Side-chain replacements in a nanobody against a Rhodobacterales succinate dehydrogenase

A helical surface rich in alanine, glycine and valine offers a binder few large side chains to grip. The site considered here, on a succinate dehydrogenase sequence from Rhodobacterales (possibly a single domain), posed that problem, with charged residues around its greasy patches complicating the fit. All structures and binding outcomes below were computed, not measured.

Target sequence: MRRVTLIIASLAALGACSELSAEGDRIARASAKGVVNGVVANQFPGMNVAPITDCIIDNAAISEVYMIAEAAVVGPTPATSQLILDIAQRPATVECAANTALDSVLLGVR

Starting nanobody: QVQLVESGGGLVQAGGSLRLSCAASGFTSDILSVHWYRQAPGKEREWVAAIFTILGITHYADSVKGRFTISRDNAKNTVYLQMNSLKPEDTAVYYCNVVTVDEDGNFDDYWGQGTQVTVSA

Here is the predicted structure of the unmutated complex.
């Protein structure tokens, strides 16, 4: 049985922004990046997936980032992979990935 | 450089309590989680409990749920395992496992040397 046992009330009401720290967000984003890298790399072996990962994290809601980050510790589930794919398909994520590819071509000419 | 120091093990009668400590120092990457594992003689190492630094979320194996509590003292960078209502089947070497993450999303883990817990009938 794996369950999130920290109820918002038990940690000084996590429903307020004052309960989240920049350190917690940084750790969560770094951890989520690691999980997304693993999931995306399985889909595209041999490709540099870091730009796609950054786009996915940048276009995820903070609650989604924390959910993905938890998978680094408890292990990814099919729900984790589906969430990552859902975020990847958002128009903002697709635009981010397309712009990153375009920037790579234009900056590389430099 | 990285040091994990476990303490608090010992001999206790069934029904008793012990508090294990894991003191972490020398880490340059962020600590994502701290886990306790245990290994009884002749058995595979089994996971016991975990605490995420993110929101202090905790998880427990079914065999210890309701009896063990994992907690963290951020000021001392120390994680505890409070073990209550101990049973002879809790007899094992208990290991602290620290998981880190860097800016690029690379995970590493570190293990302590273990502390013996013996619960007599």
């Amino acid at each position: 049985m794996r369950r999130v046992t920290l109820i918002i009330a038990s940690l000084a009401a996590l429903g307020a922004c004052s309960e989240l720290s920049a350190e917690g967000d940084r750790i969560a984003r770094a951890s989520a990046k690691g999980v997304v890298n693993g999931v995306v790399a399985n889909q595209f072996p041999g490709m540099n997936v870091a730009p796609i990962t950054d786009c996915i994290i940048d276009n995820a809601a903070i609650s989604e980032v924390y959910m993905i980050a938890e998978a680094a510790v408890v292990g990814p589930t099919p729900a984790t992979s589906q969430l990552i794919l859902d975020i990847a398909q958002r128009p903002a994520t697709v635009e981010c990935a397309a712009n990153t590819a375009l920037d790579s071509v234009l900056l590389g000419v430099r | 450089q990285v040091q994990l120091v476990e303490s608090g093990g010992g001999l206790v009668q069934a029904g008793g309590s012990l508090r294990l400590s894991c003191a972490a120092s020398g880490f340059t990457s962020d600590i994502l989680s701290v886990h306790w594992y245990r290994q009884a003689p002749g058995k595979e190492r089994e996971w016991v409990a975990a605490i995420f630094t993110i929101l202090g979320i905790t998880h427990y194996a079914d065999s210890v749920k309701g009896r063990f509590t994992i907690s963290r003292d951020n000021a001392k960078n120390t994680v505890y395992l409070q073990m209550n209502s101990l049973k002879p089947e809790d007899t094992a070497v208990y290991y602290c496992n620290v998981v880190t993450v860097d800016e690029d999303g690379n995970f590493d883990d570190y293990w302590g040397q273990g502390t013996q817990v013996t619960v007599s009938a």

Numbering runs sequentially along each chain and follows no antibody scheme. Replacements were always in the binder, and each variant was compared with the working design, the best one up to that point.

Variant 1 combined G56→L in CDR2 with V101→A and G105→S in CDR3. G56 had no steady contact, V101 rested on target A30, and G105 grazed target A30, K33 and G34. The replacements rendered the binder less potent in the prediction and were dropped. The variant could not be placed reliably on the target, so lost packing at 101 and crowding at the former glycines remained only possibilities.

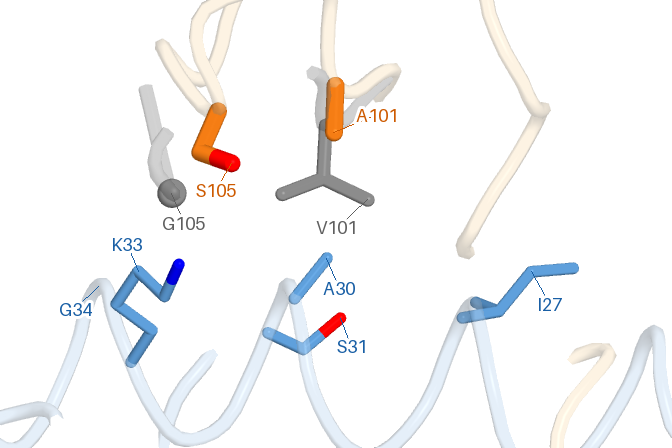
G105→S and V101→A near target A30, K33 and G34, overlaid on the earlier pose, with old side chains gray, new ones orange and target residues blue. Throughout, dashed lines are the polar contacts of just the one model drawn; the text follows the consensus of the predictions, so the two can differ.

Variant 2 carried T53→N and I57→V in CDR2, plus G105→A. The old residues only brushed the target: T53 at I27, I57 at E70, and G105 around A30, K33 and G34. The set is worth a look because, modest as it was, it impaired predicted binding. It gave no dependable pose and was discarded, with no single replacement clearly responsible.

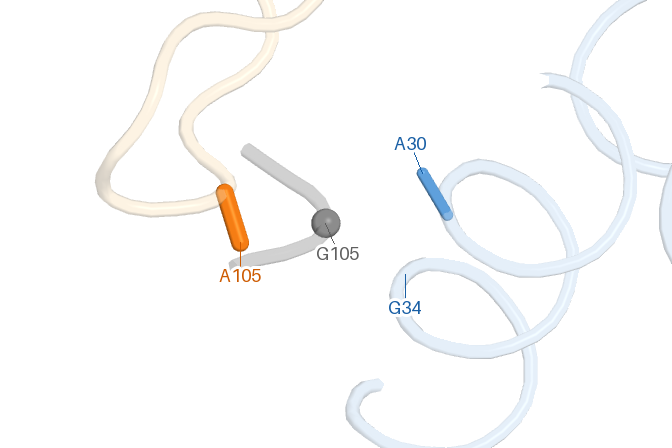
G105→A beside target A30 and G34, overlaid on the earlier pose.

Variant 3 made one CDR1 replacement, D30→N. The aspartate formed a salt bridge with target R26 and packed on I27, although it also lay near the like-charged E23. The computed binding call was a loss, and D30 stayed. The binding geometry became uncertain. Asparagine keeps the size but removes the charge, suggesting that attraction to R26 outweighed repulsion from E23.

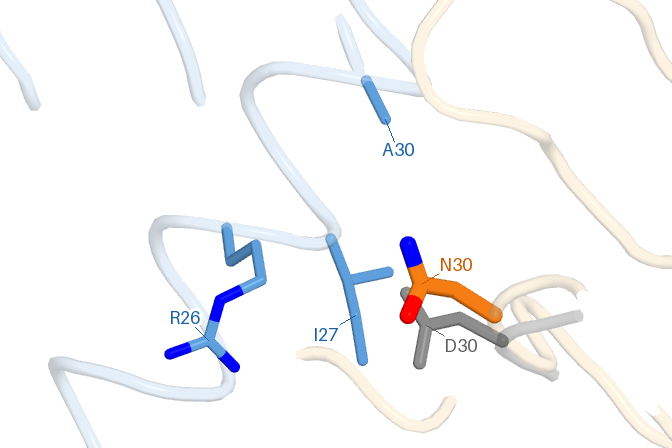
D30→N with target R26, I27 and A30.

Variant 4 tried D30→E, lengthening the acid that paired with target R26 and lay against I27. Think of it as a predicted downgrade to binding, and it was not kept. No convincing arrangement emerged. Since neither asparagine nor glutamate could stand in, the position probably needed both the charge and the short reach of aspartate.

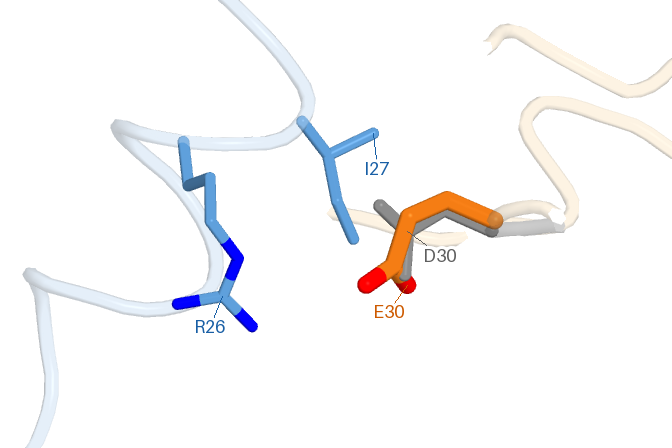
D30→E with target R26 and I27.

Variant 5 enlarged two CDR2 residues through T53→F and G56→I. T53 had skimmed target I27, while G56 had no consistent partner. The pair rendered the binder less potent as modelled and was set aside. Its placement was doubtful. Added bulk may have distorted the loop, particularly if position 56 relied on the backbone freedom of glycine.

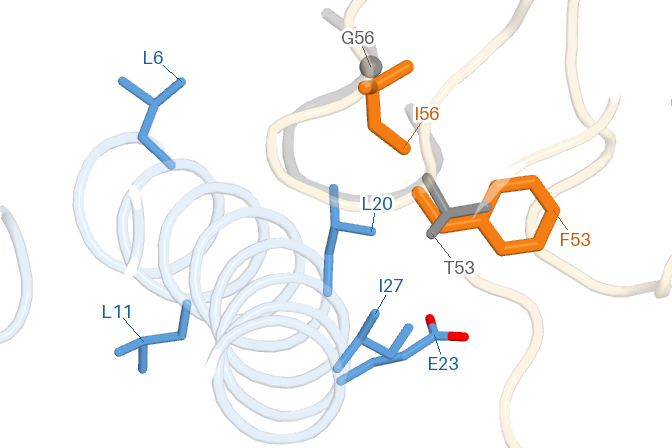
T53→F and G56→I with target L20, E23 and I27 among the residues drawn.

Variant 6 introduced F107→T in CDR3, where the phenyl ring had lain across target S31, G34 and A72. This replacement is instructive because it impaired predicted binding on its own, so F107 was retained. No trustworthy complex was obtained. Small target residues leave room for a flat ring, and threonine was probably too short to cover that surface.

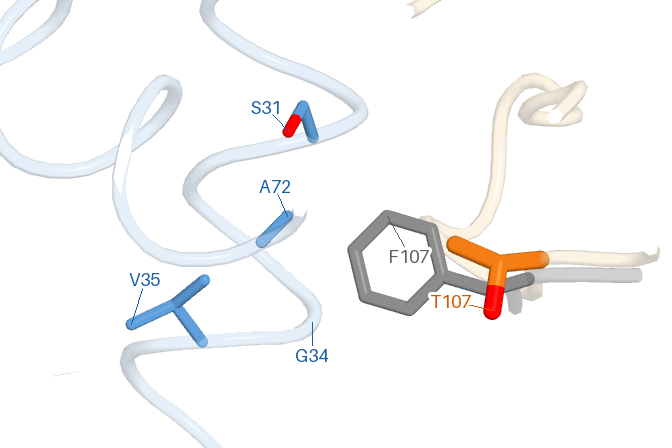
F107→T with target S31, G34, V35 and A72.

Variant 7 paired H35→W in CDR1 with T53→F. Both old residues made only glancing contact, H35 with target V73 and T53 with target I27. The predicted binding call was a loss, and neither was adopted. The model did not settle on a pose. The larger rings may not have fitted, though their effects could not be separated.

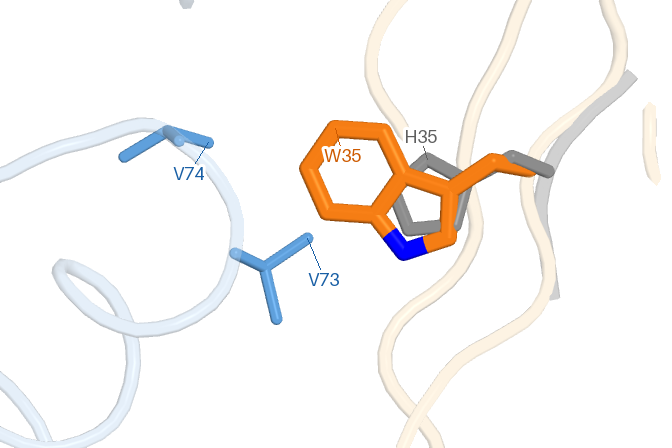
H35→W near target V73 and V74, overlaid on the earlier pose.

Variant 8 made L55→P in CDR2, removing a leucine that packed against target L20 and Y66. It amounted to a computed downgrade and was rejected. The pose was unreliable. Proline shortens the side chain's reach, restricts the backbone and lacks an amide hydrogen, any of which could have upset this loop.

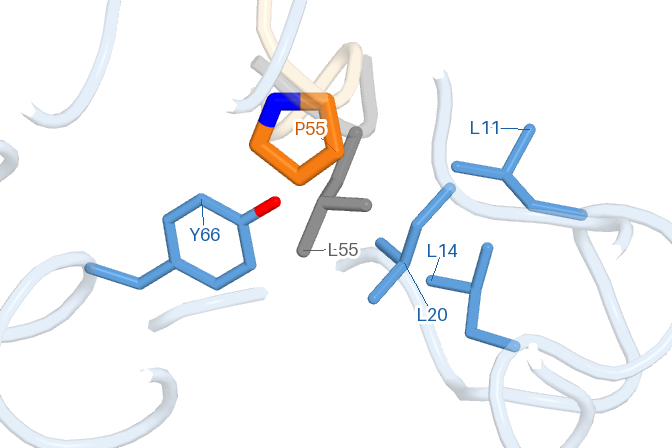
L55→P with target L20 and Y66 among the residues drawn, overlaid on the earlier pose.

Variant 9 joined F52→V in CDR2 to G105→T. F52 had packed on target E70 and V73, and G105 had lightly touched target A30, K33 and G34. Together the replacements rendered the binder less potent in the calculation, leaving the working design unchanged. No secure placement was found. A branched side chain at 105 may have crowded the helix, which left the effect of shrinking F52 unresolved.

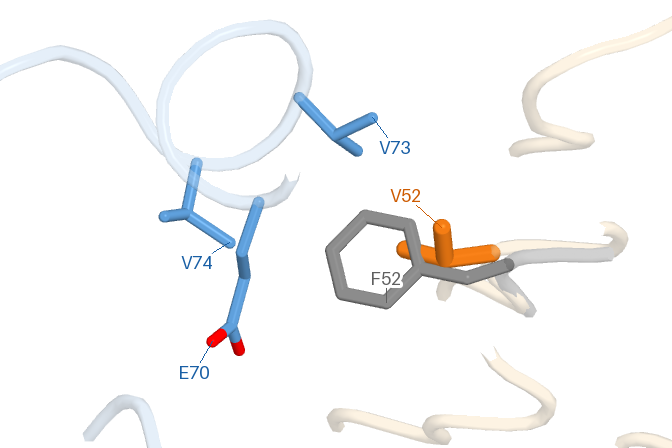
F52→V near target E70, V73 and V74, overlaid on the earlier pose.

Variant 10 combined I57→V and H59→R in CDR2 with F107→E. I57 had grazed target E70, H59 had hydrogen-bonded to E70 and packed on V74, and F107 had covered target S31, G34 and A72. The combination deserves a look because it impaired modelled binding even while offering E70 a positive partner. It lacked a credible pose and was abandoned. Burying a carboxylate where the ring had been was one plausible cost.

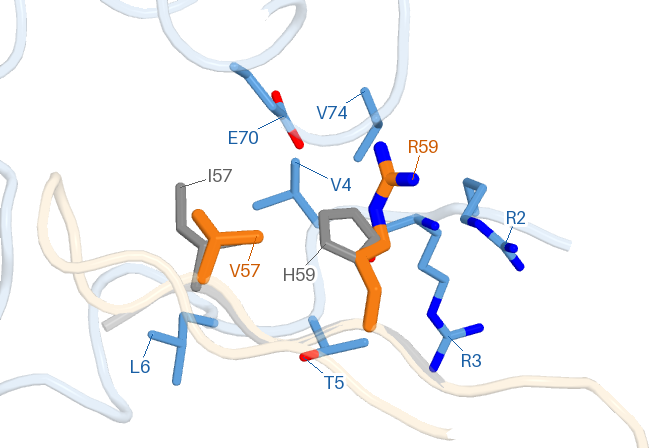
H59→R and I57→V with target E70 and V74 among the residues drawn, overlaid on the earlier pose.

Variant 11 tested L32→I in CDR1 with F107→W. L32 had sat against target S31 and V73, next to the patch under F107. The computed binding call was a loss, and both were dropped. The orientation on the target was uncertain. Both replacements preserved hydrophobic character, so shape was the likelier problem, whether isoleucine's earlier branch or tryptophan's wider ring.

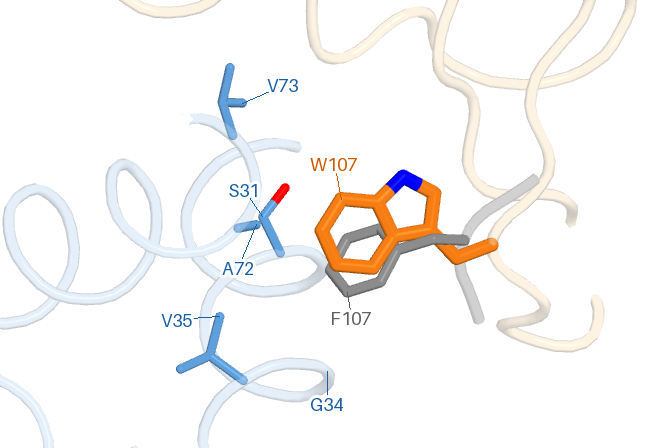
F107→W with target S31, G34, A72 and V73, overlaid on the earlier pose.

Variant 12 spread across all three loops with I31→M, G56→K and D104→S. I31 had brushed target I27, G56 had no lasting contact, and D104 had skirted target K33 and N37. Think of this set as a predicted downgrade, also left behind. It yielded no reliable structure of the complex, and the faint original contacts did not explain the result.

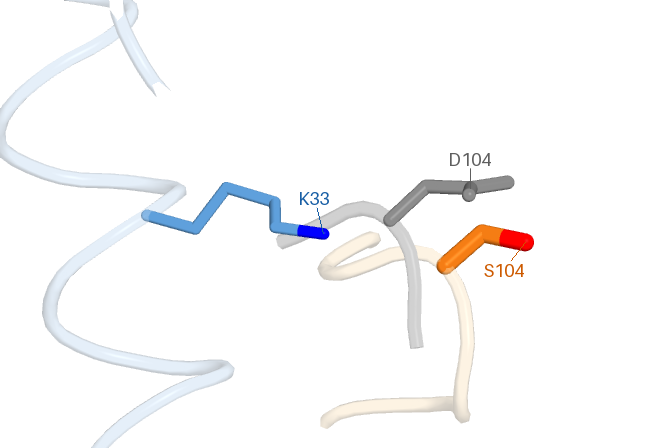
D104→S near target K33, overlaid on the earlier pose.

Variant 13 isolated G105→A, at the glycine that just reached target A30, K33 and G34. One added methyl group rendered the binder less potent in the model, so glycine remained. The pose was again doubtful. Either space or backbone conformation probably demanded glycine here, which could also account for variants 1, 2 and 9.

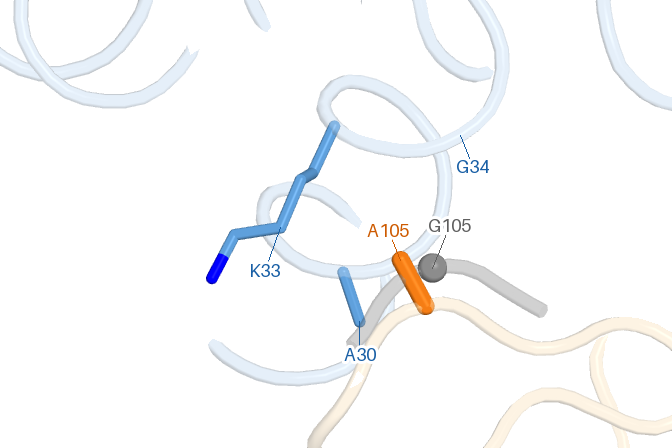
G105→A with target A30, K33 and G34, overlaid on the earlier pose.

Variant 14 brought together L55→R, H59→W and F107→Y. L55 had packed on target L20 and Y66, H59 had engaged target E70 and V74, and F107 had lain on target S31, G34 and A72. The trio is worth a look because it improved predicted binding, and it became the working design. Y107 kept the ring's packing and added hydrogen bonds to the backbone of target S31 and V35. W59 gave up the hydrogen bond to E70 but covered V73 and V74, while R55 packed on Y66 without L20. Binder L32 lost its contact with V73. New polar anchoring and broader hydrophobic cover could both have helped, but no replacement could be credited individually.

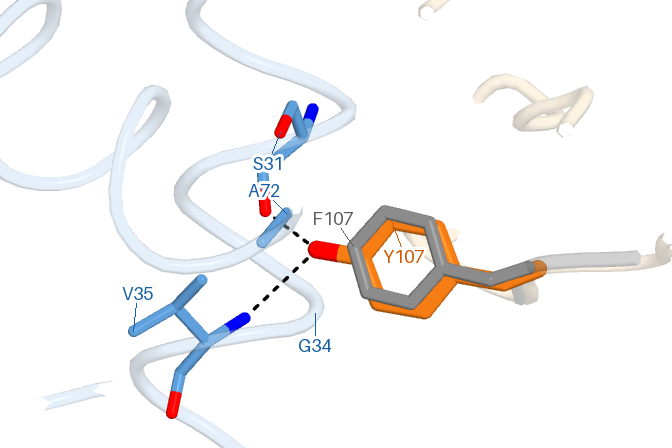
F107→Y with target S31, G34, V35 and A72.

Variant 15 applied F52→S and R55→I to that design, in which F52 packed on target A69, E70 and V73, and R55 on Y66. The predicted binding call was a gain, and both were carried forward. S52 only grazed V73, I55 traded Y66 for L20, and binder L32 picked up target A72 and V73. Removing the phenyl ring may have let neighboring residues settle onto the helix, although two things had changed at once.

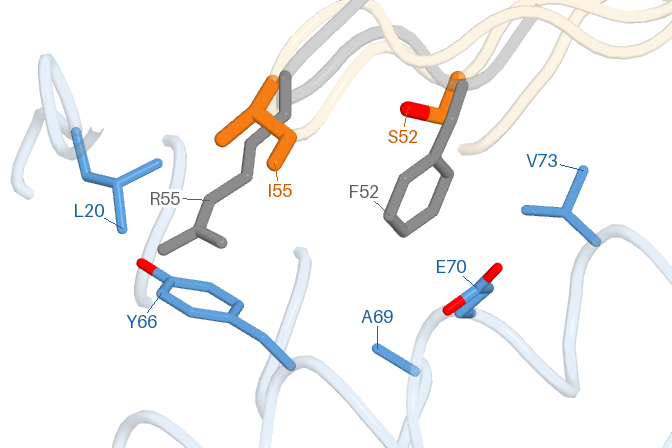
F52→S and R55→I with target L20, Y66, A69, E70 and V73.

Variant 16 made I55→R, restoring arginine in place of the isoleucine that leaned on target L20. Think of it as a large upgrade to predicted binding, and it was kept. R55 packed on Y66 and now formed a salt bridge with E70. Binder I54 gained target A69 and Y107 added a hydrogen bond to S31, while L32 let go of A72. Arginine probably suited this spot because it could lie along an aromatic ring and pair with an acid. This variant differed from variant 14 only by serine at 52, suggesting that F52 had obstructed the salt bridge.

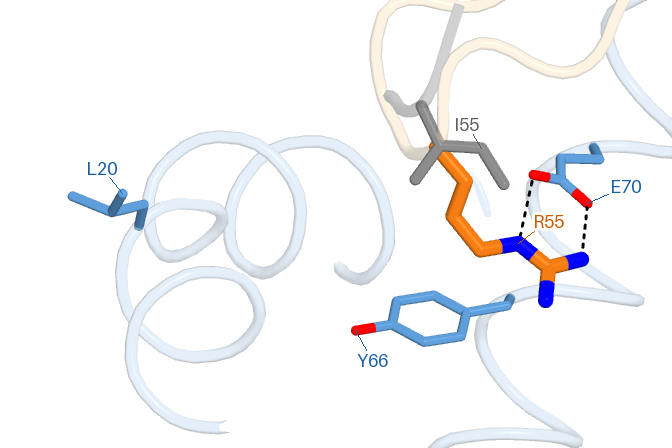
I55→R with target L20, Y66 and E70.

Variant 16 was the best design overall, carrying F52→S, L55→R, H59→W and F107→Y. Its predicted binding was far better than that of the starting nanobody, and its interface was modelled with confidence.

Final nanobody: QVQLVESGGGLVQAGGSLRLSCAASGFTSDILSVHWYRQAPGKEREWVAAISTIRGITWYADSVKGRFTISRDNAKNTVYLQMNSLKPEDTAVYYCNVVTVDEDGNYDDYWGQGTQVTVSA

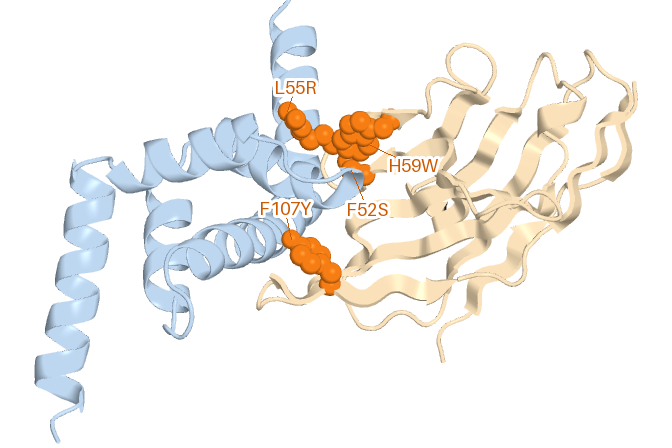
The final complex, with the target pale blue, the binder pale orange and side chains that differ from the start as orange spheres.

For this target, the predictions favored a hydrophobic center flanked by well-placed charges. Binder L32 and I54 covered target I27 and its surroundings, V101 rested on A30, and a broad ring at 59 lay over V73 and V74. On one flank, the short acid D30 paired with target R26. On the other, R55 engaged target Y66 and E70, preferably with a small serine at 52. Position 107 favored an aromatic ring over target S31, G34 and A72, with tyrosine adding hydrogen bonds in the best design.

The predictions argued against neutralizing or lengthening D30, placing proline at 55, shrinking 107 to threonine, or giving G105 a side chain. Bulk at 35, 53 and 56 also looked unpromising, although it was tested only in combinations.